Biochemist: The target is a HicB family antitoxin from a type II toxin-antitoxin system of Leptolyngbyaceae. Its sequence is MTDTNYLPTSIRLAHRGYEASAVVDPTDGYLQGMVEGLEQDLLSFDGDDIAELAANFKTAVDEYLEDCAERGVEAEKPKISAPA

Our starting 78-residue minibinder is MRAKIYSRDYEAFLKALEEVREKLKDFEGVSIKVEDLSGKRFMAEITAKRKYRKLFIRRLLEILRKERGVSVIIRASR

The two are predicted to dock like this:
């Protein structure tokens, strides 16, 4: 099996208080993104271009918050960078 | 602990679901429920014991790196 070597990007996405970064497959431009700052929960999404990635990011955050509300739990808040 | 896998691509969803079943078949107390959501999205909800948290997340991320067109939400703390 051949693993894809993803490269970092400068893409930053923000929606409803959540931020995400993405990596790119340099062979075809495929993007994979993940919400930053969460320790317990994980939100992952992808896209064939930036527009699709951003739409899937928005959907992932919306679905996460809706699920938390339906279950009566507080959504995890991202941790802001705070290294000493 | 729960994970939800979403996709609008039925073929990608089925491939991801097959890999989930294979990679998690040796875990005890794992359940998988599949739903066809309105708006032509497919969702699989995977429930697992919290003691498998690290391995569960690692296995799901391995699937995501191989299968395009899927999104994953994991709620491990609640």
């Amino acid at each position: 099996m051949t693993d894809t070597n993803y490269l970092p990007t400068s893409i930053r996405l923000a929606h409803r208080g959540y931020e995400a970064s993405a990596v790119v497959d340099p062979t075809d431009g495929y993007l994979q993104g993940m919400v930053e700052g969460l320790e317990q929960d994980l939100l992952s999404f992808d896209g064939d271009d930036i527009a699709e990635l951003a739409a899937n990011f928005k959907t992932a955050v919306d679905e996460y918050l809706e699920d938390c509300a339906e279950r009566g739990v507080e959504a995890e808040k991202p941790k802001i960078s705070a290294p000493a | 602990m729960r994970a939800k896998i979403y996709s609008r691509d039925y073929e990608a969803f089925l491939k991801a679901l097959e890999e989930v079943r294979e990679k998690l078949k040796d875990f005890e107390g794992v359940s998988i429920k599949v739903e066809d959501l309105s708006g032509k999205r497919f969702m699989a909800e995977i429930t697992a014991k919290r003691k498998y948290r690290k391995l569960f997340i690692r296995r799901l991320l391995e699937i995501l790196r191989k299968e395009r067109g899927v999104s994953v939400i994991i709620r491990a703390s609640r």

Where does it sit?

Structural biologist: Its fourth strand pairs with the target strand carrying Leu42 and Ser44, beside a target helix bearing Glu63, Tyr64, Asp67 and Arg71. Every structure and outcome here is a computer prediction, with nothing measured.

Biochemist: Take binder swaps of asparagine in place of Lys4, a first-strand residue salt-bridged to target Asp67, and tyrosine in place of terminal Arg78, which rests on target Val73. Does this design retain, exceed or fall short of the start's predicted binding?

Structural biologist: It is predicted to retain it, so the start remains the incumbent. Both new residues only graze those partners, suggesting neither old contact is essential here.

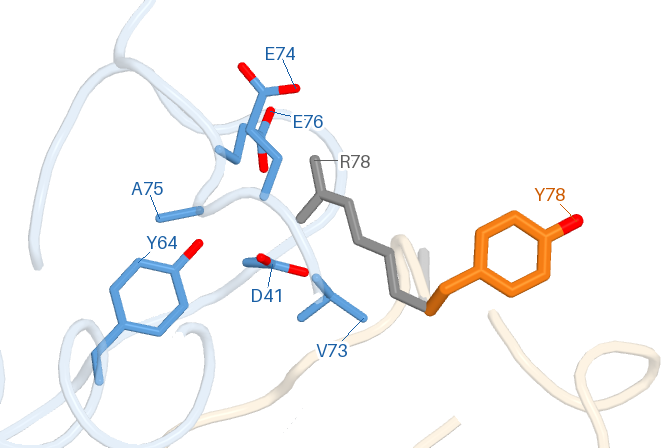
Tyrosine (orange) in place of Arg78 (gray), with target residues including Tyr64 and Val73 in blue. The close-ups each come from a single predicted structure, whose polar contacts are dashed; some don't hold up in repeat predictions, and the text doesn't count them.

Biochemist: How does the interaction change with lysine in place of Arg50, a loop residue without steady contact, and isoleucine in place of Leu61, which meets target Leu42 from the second helix?

Structural biologist: It is essentially unaltered in the model, and the incumbent stays. Lys50 finds no lasting partner, and Ile61 preserves the hydrophobic contact.

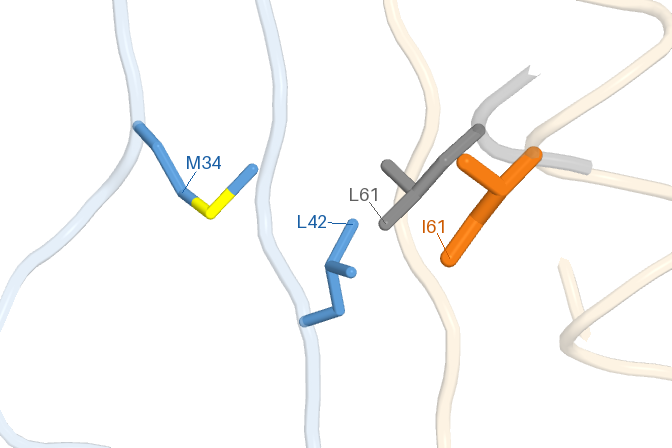
Isoleucine in place of Leu61, near target Met34 and Leu42.

Biochemist: Loop residue Arg8 brushes target Asn56 and Thr59, while Ile74 both backbone-pairs with and presses against target Leu42. Should lysine in place of Arg8 and alanine in place of Ile74 leave predicted binding intact?

Structural biologist: They change predicted binding for the better, giving a new incumbent. Lys8 has no steady contact. Ala74 keeps the backbone bond, and binder Ile57 now reaches Leu42. Less bulk may let the strands settle together, though neither swap is isolated.

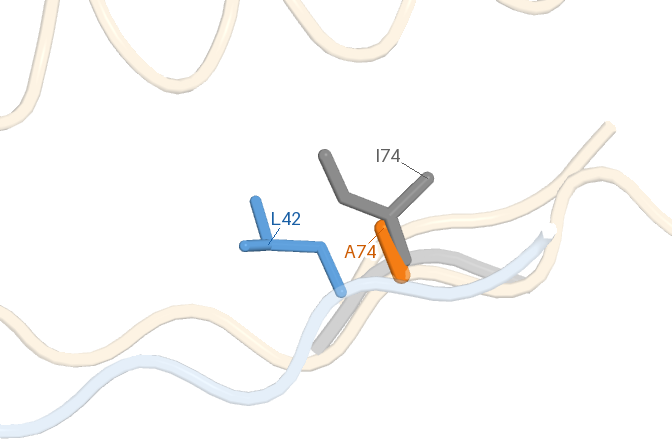
Alanine in place of Ile74, beside target Leu42.

Biochemist: Is predicted binding stronger with aspartate in place of Glu45, which salt-bridges target Arg71 from the third strand, and leucine in place of helical Arg53, which hydrogen-bonds target Gln40?

Structural biologist: No, it is predicted to be weaker, and no reliable pose emerges. Aspartate may be too short for the bridge, and leucine's side chain cannot hydrogen-bond.

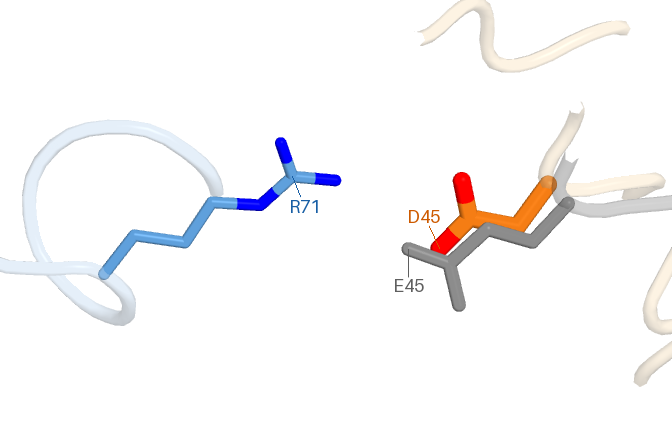
Aspartate in place of Glu45, near target Arg71.

Biochemist: Ala74 pairs with target Leu42; Arg75 lies against target Asp41 and Tyr64 and bridges to Asp67. Would histidine in place of Ala74 and lysine in place of Arg75 loosen the modelled grip?

Structural biologist: Yes, the predicted grip loosens greatly, leaving the pose uncertain. Histidine may crowd the strand pairing, while lysine lacks arginine's flat packing surface.

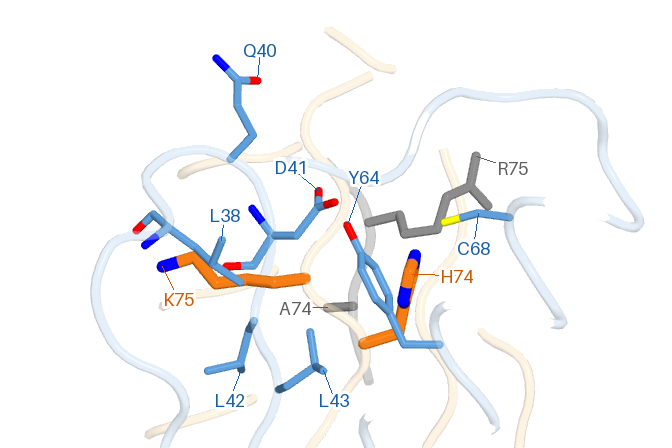
Histidine in place of Ala74 and lysine in place of Arg75, overlaid on the earlier pose near target Leu42 and Tyr64.

Biochemist: Is weaker binding predicted with isoleucine in place of Val70 and asparagine in place of Ser77? These loop residues skim target Asp46 and Asp41, respectively.

Structural biologist: No, better binding is predicted, and this becomes the incumbent. Ile70 stays marginal, but Asn77 hydrogen-bonds target Gln40. Binder Arg78 gains a salt bridge to target Asp41 and hydrogen bonds to Tyr64 and the Glu74 backbone. A better-anchored tail plausibly outweighs binder Ala76's lost backbone bond.

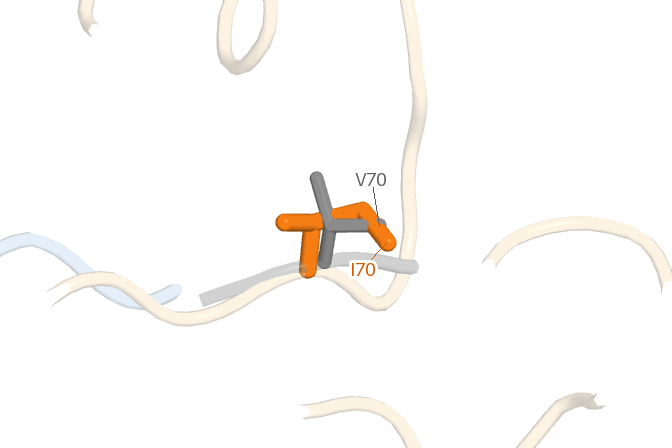
Isoleucine in place of Val70, with no target residue near enough to draw.

Biochemist: Consider proline in place of Lys4, still bridging target Asp67, and arginine in place of Glu67, a loop residue grazing target Asp46. Does that match the incumbent?

Structural biologist: It falls far short in the prediction, with no dependable pose. Proline lacks a backbone amide hydrogen and may disrupt the first strand, though the charge reversal could also matter.

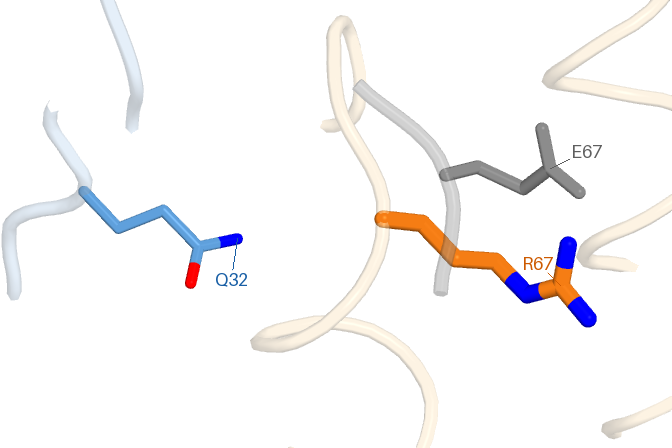
Arginine in place of Glu67, near target Gln32.

Biochemist: Lys4 also sits near the like charge of target Arg71, and helical Leu64 lightly touches target Gln32, Leu42 and Ser44. What do leucine in place of Lys4 and isoleucine in place of Leu64 do?

Structural biologist: The modelled interaction is greatly enhanced, making this the incumbent. Leu4 packs against Asp67, binder Arg2 takes up the salt bridge, and Ile64 settles on Ser44. Relieved repulsion and a closer fit may both contribute.

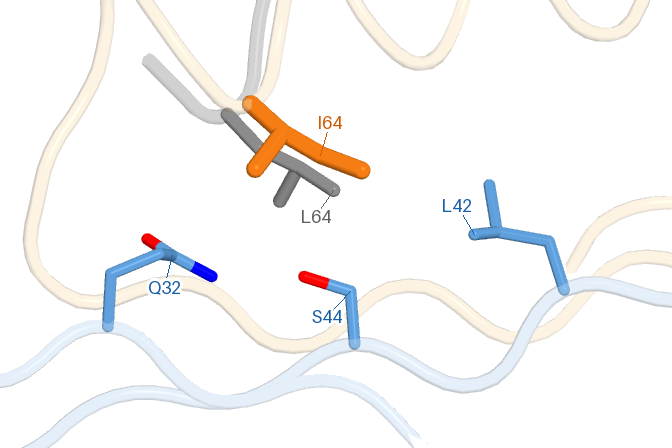
Isoleucine in place of Leu64, near target Gln32, Leu42 and Ser44.

Biochemist: Should predicted binding stay intact with asparagine in place of Ser71, a fourth-strand residue brushing target Ser44 and Phe45, and glutamine in place of Arg78, which holds target Asp41, Tyr64, Val73 and Glu74?

Structural biologist: Expect a large change for the worse. Asn71 presses on Phe45, Gln78 keeps only Val73, and the binder's first strand loses packing on the target helix. Either the lost tail bonds or crowding at 71 could be responsible.

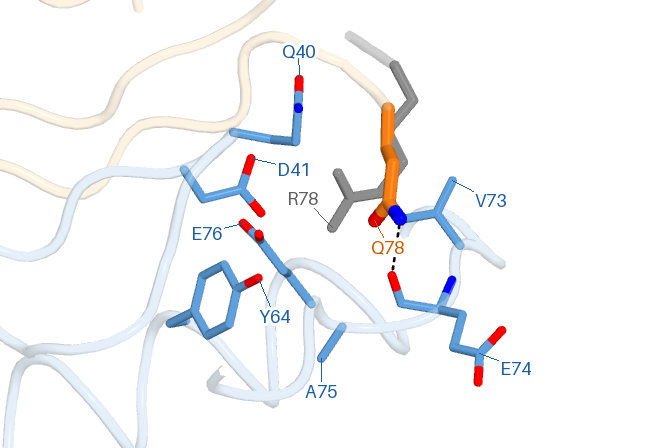
Glutamine in place of Arg78, near target Asp41, Tyr64 and Glu74.

Biochemist: Now pair asparagine in place of Ser71 with isoleucine in place of Ala74, target Leu42's backbone partner. Is that predicted to be stronger?

Structural biologist: No, it is computed to be far weaker. Asn71 and Ile74 add packing on target Phe45 and Leu42, yet binder Tyr6 loses target Thr59 and Ala60. Extra bulk on this strand may shift the binder.

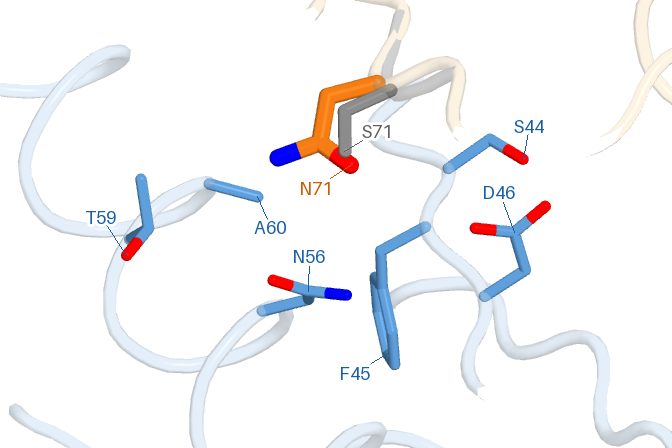
Asparagine in place of Ser71, near target Ser44 and Phe45.

Biochemist: Would tyrosine in place of Arg75, which bridges target Asp67 and lies on Tyr64, be expected to lose grip alongside glutamine in place of the tail-anchoring Arg78?

Structural biologist: No, the predicted grip is about the same, so the incumbent stands. Tyr75 lies along target Tyr64, Cys68 and Arg71 and hydrogen-bonds Asp67, while Gln78 hydrogen-bonds Arg71. These may offset the lost salt bridges. Gln78's acceptability here also casts suspicion on Asn71.

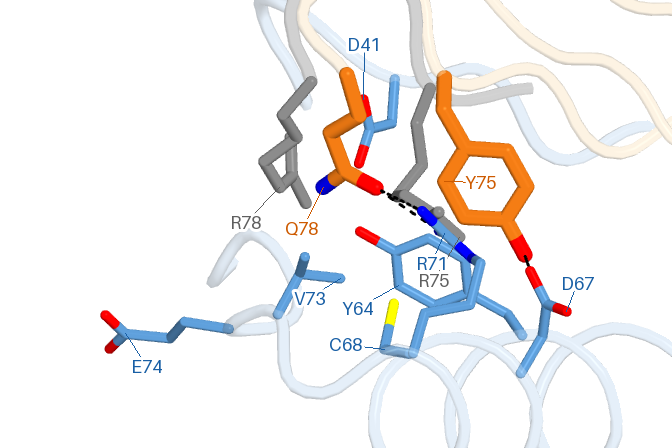
Tyrosine in place of Arg75 and glutamine in place of Arg78, near target Tyr64, Asp67 and Arg71.

Biochemist: Is weaker binding expected with isoleucine in place of Leu4, resting on target Asp67, and isoleucine in place of helical Leu60, just reaching target Leu42?

Structural biologist: Yes, much weaker binding is predicted. Both isoleucines pack on those partners, although binder Ile73 loses target Ala60. The contacts don't explain so large a drop.

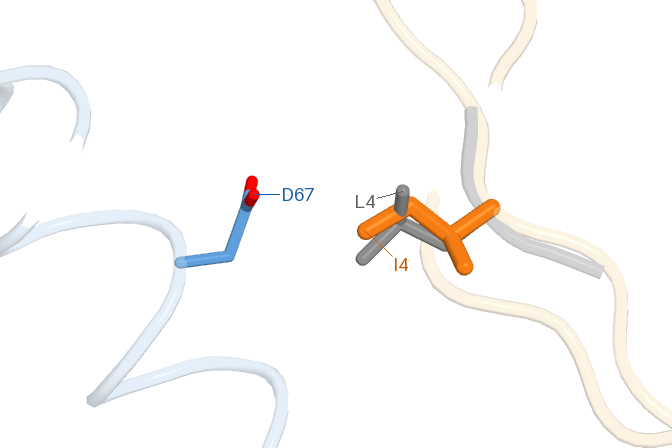
Isoleucine in place of Leu4, beside target Asp67.

Biochemist: How do leucine in place of Ile64, seated on target Ser44, and tyrosine in place of Arg75, bridging target Asp67, compare with the incumbent?

Structural biologist: Predicted binding falls far short. Leu64 trades Ser44 packing for a backbone bond to target Gln32, and binder Leu61 loses target Met34. Tyr75 still hydrogen-bonds Asp67. Its earlier tolerance points toward Leu64, although it then had Gln78 for company.

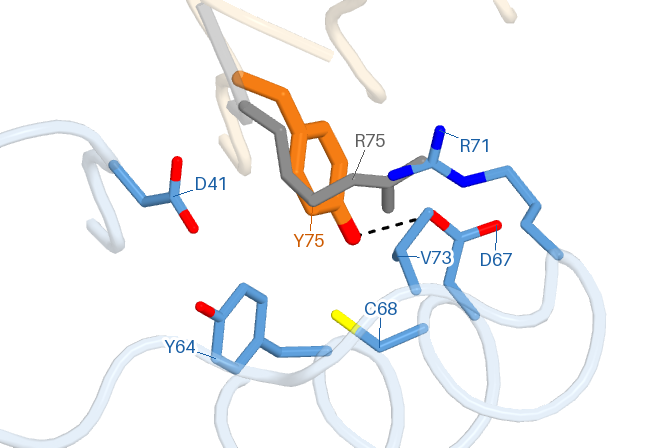
Tyrosine in place of Arg75, near target Tyr64, Asp67 and Cys68.

Biochemist: What happens with histidine in place of Leu4, against target Asp67, and glutamine in place of Met43, a third-strand residue without steady contact?

Structural biologist: The modelled interaction is sharply diminished. Neither newcomer holds the target, and binder Arg2 and Tyr6 lose contacts too. Leu4 may help seat that strand, or Met43 may support the fold.

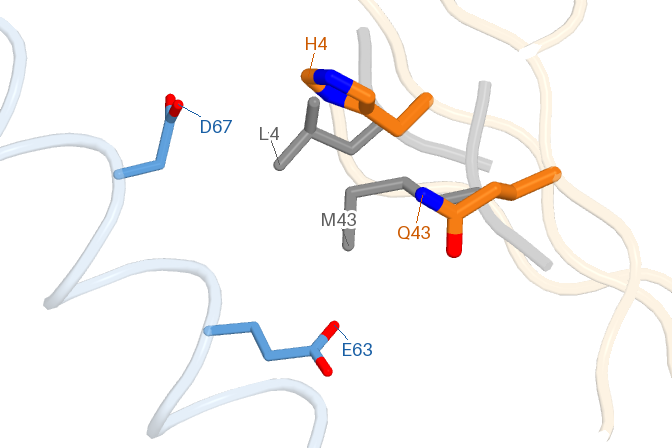
Histidine in place of Leu4 and glutamine in place of Met43, with target Glu63 and Asp67.

Biochemist: First-strand Arg2 bridges target Asp67 and packs against it and Arg71; helical Ile57 grazes target Gln40 and Leu42. Should lysine in place of Arg2 and arginine in place of Ile57 change predicted binding?

Structural biologist: Expect it to change, much for the worse. Lys2 keeps the bridge without the packing. Arg57 bonds to the target backbone at Leu38 and Asp41, but binder Tyr6 loses contacts, suggesting a shifted fit.

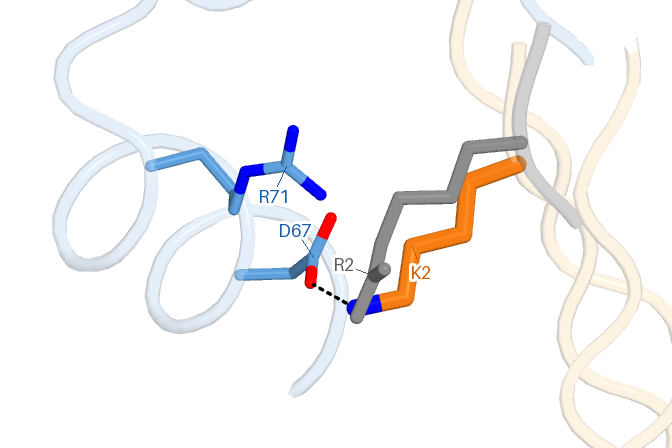
Lysine in place of Arg2, near target Asp67 and Arg71.

Biochemist: Is lysine in place of Arg2 predicted to beat the incumbent when paired with alanine in place of Arg53, which brushes target Glu39 and Gln40?

Structural biologist: No, it is predicted to be far weaker. Lys2 holds Asp67 but not Arg71, and Ala53 has no steady partner. Both Lys2 designs suffer, hinting that charge alone cannot replace arginine, though Arg53 may matter too.

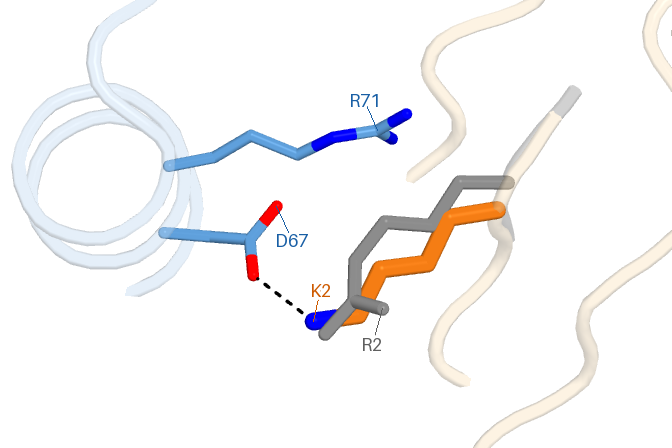
Lysine in place of Arg2, beside target Asp67 and Arg71.

Biochemist: Which design comes out best?

Structural biologist: The one carrying Leu4, Lys8, Ile64, Ile70, Ala74 and Asn77, with a confidently modelled interface and far better predicted binding than the start: MRALIYSKDYEAFLKALEEVREKLKDFEGVSIKVEDLSGKRFMAEITAKRKYRKLFIRRLLEIIRKERGISVIARANR

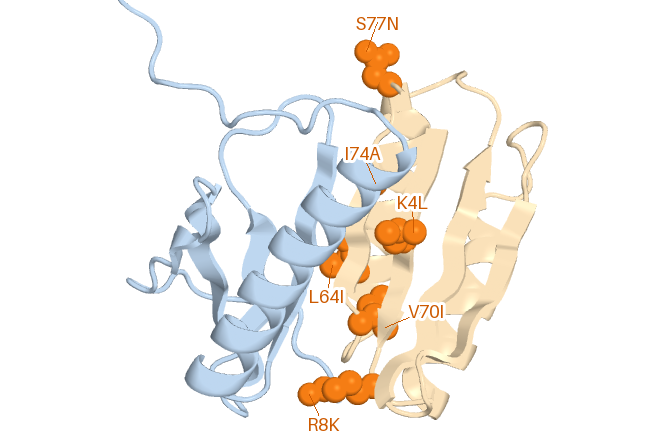
The final complex, with the target pale blue, the binder pale orange and changed side chains as orange spheres.

Biochemist: So what does this target want?

Structural biologist: The predictions favor backbone pairing from binder Val72 and Ala74 to target Ser44 and Leu42, with small side chains at binder positions 71 and 74. They favor hydrophobic support from binder Leu4, Tyr6 and Ile73 on the target helix, and Leu61 and Ile64 on its sheet. Binder arginines meet the target's acids: 2 and 75 at Asp67, 41 at Glu63, 68 at Asp25 and Asp28, and 78 at Asp41, beside a polar Asn77. Tyr75 with Gln78 is a comparable alternative.

They argue against bulking up the pairing strand at 71 or 74, putting proline in the first strand, or assuming that lysine substitutes for arginine, or isoleucine for leucine. Since the swaps come in pairs, each individual preference remains an inference.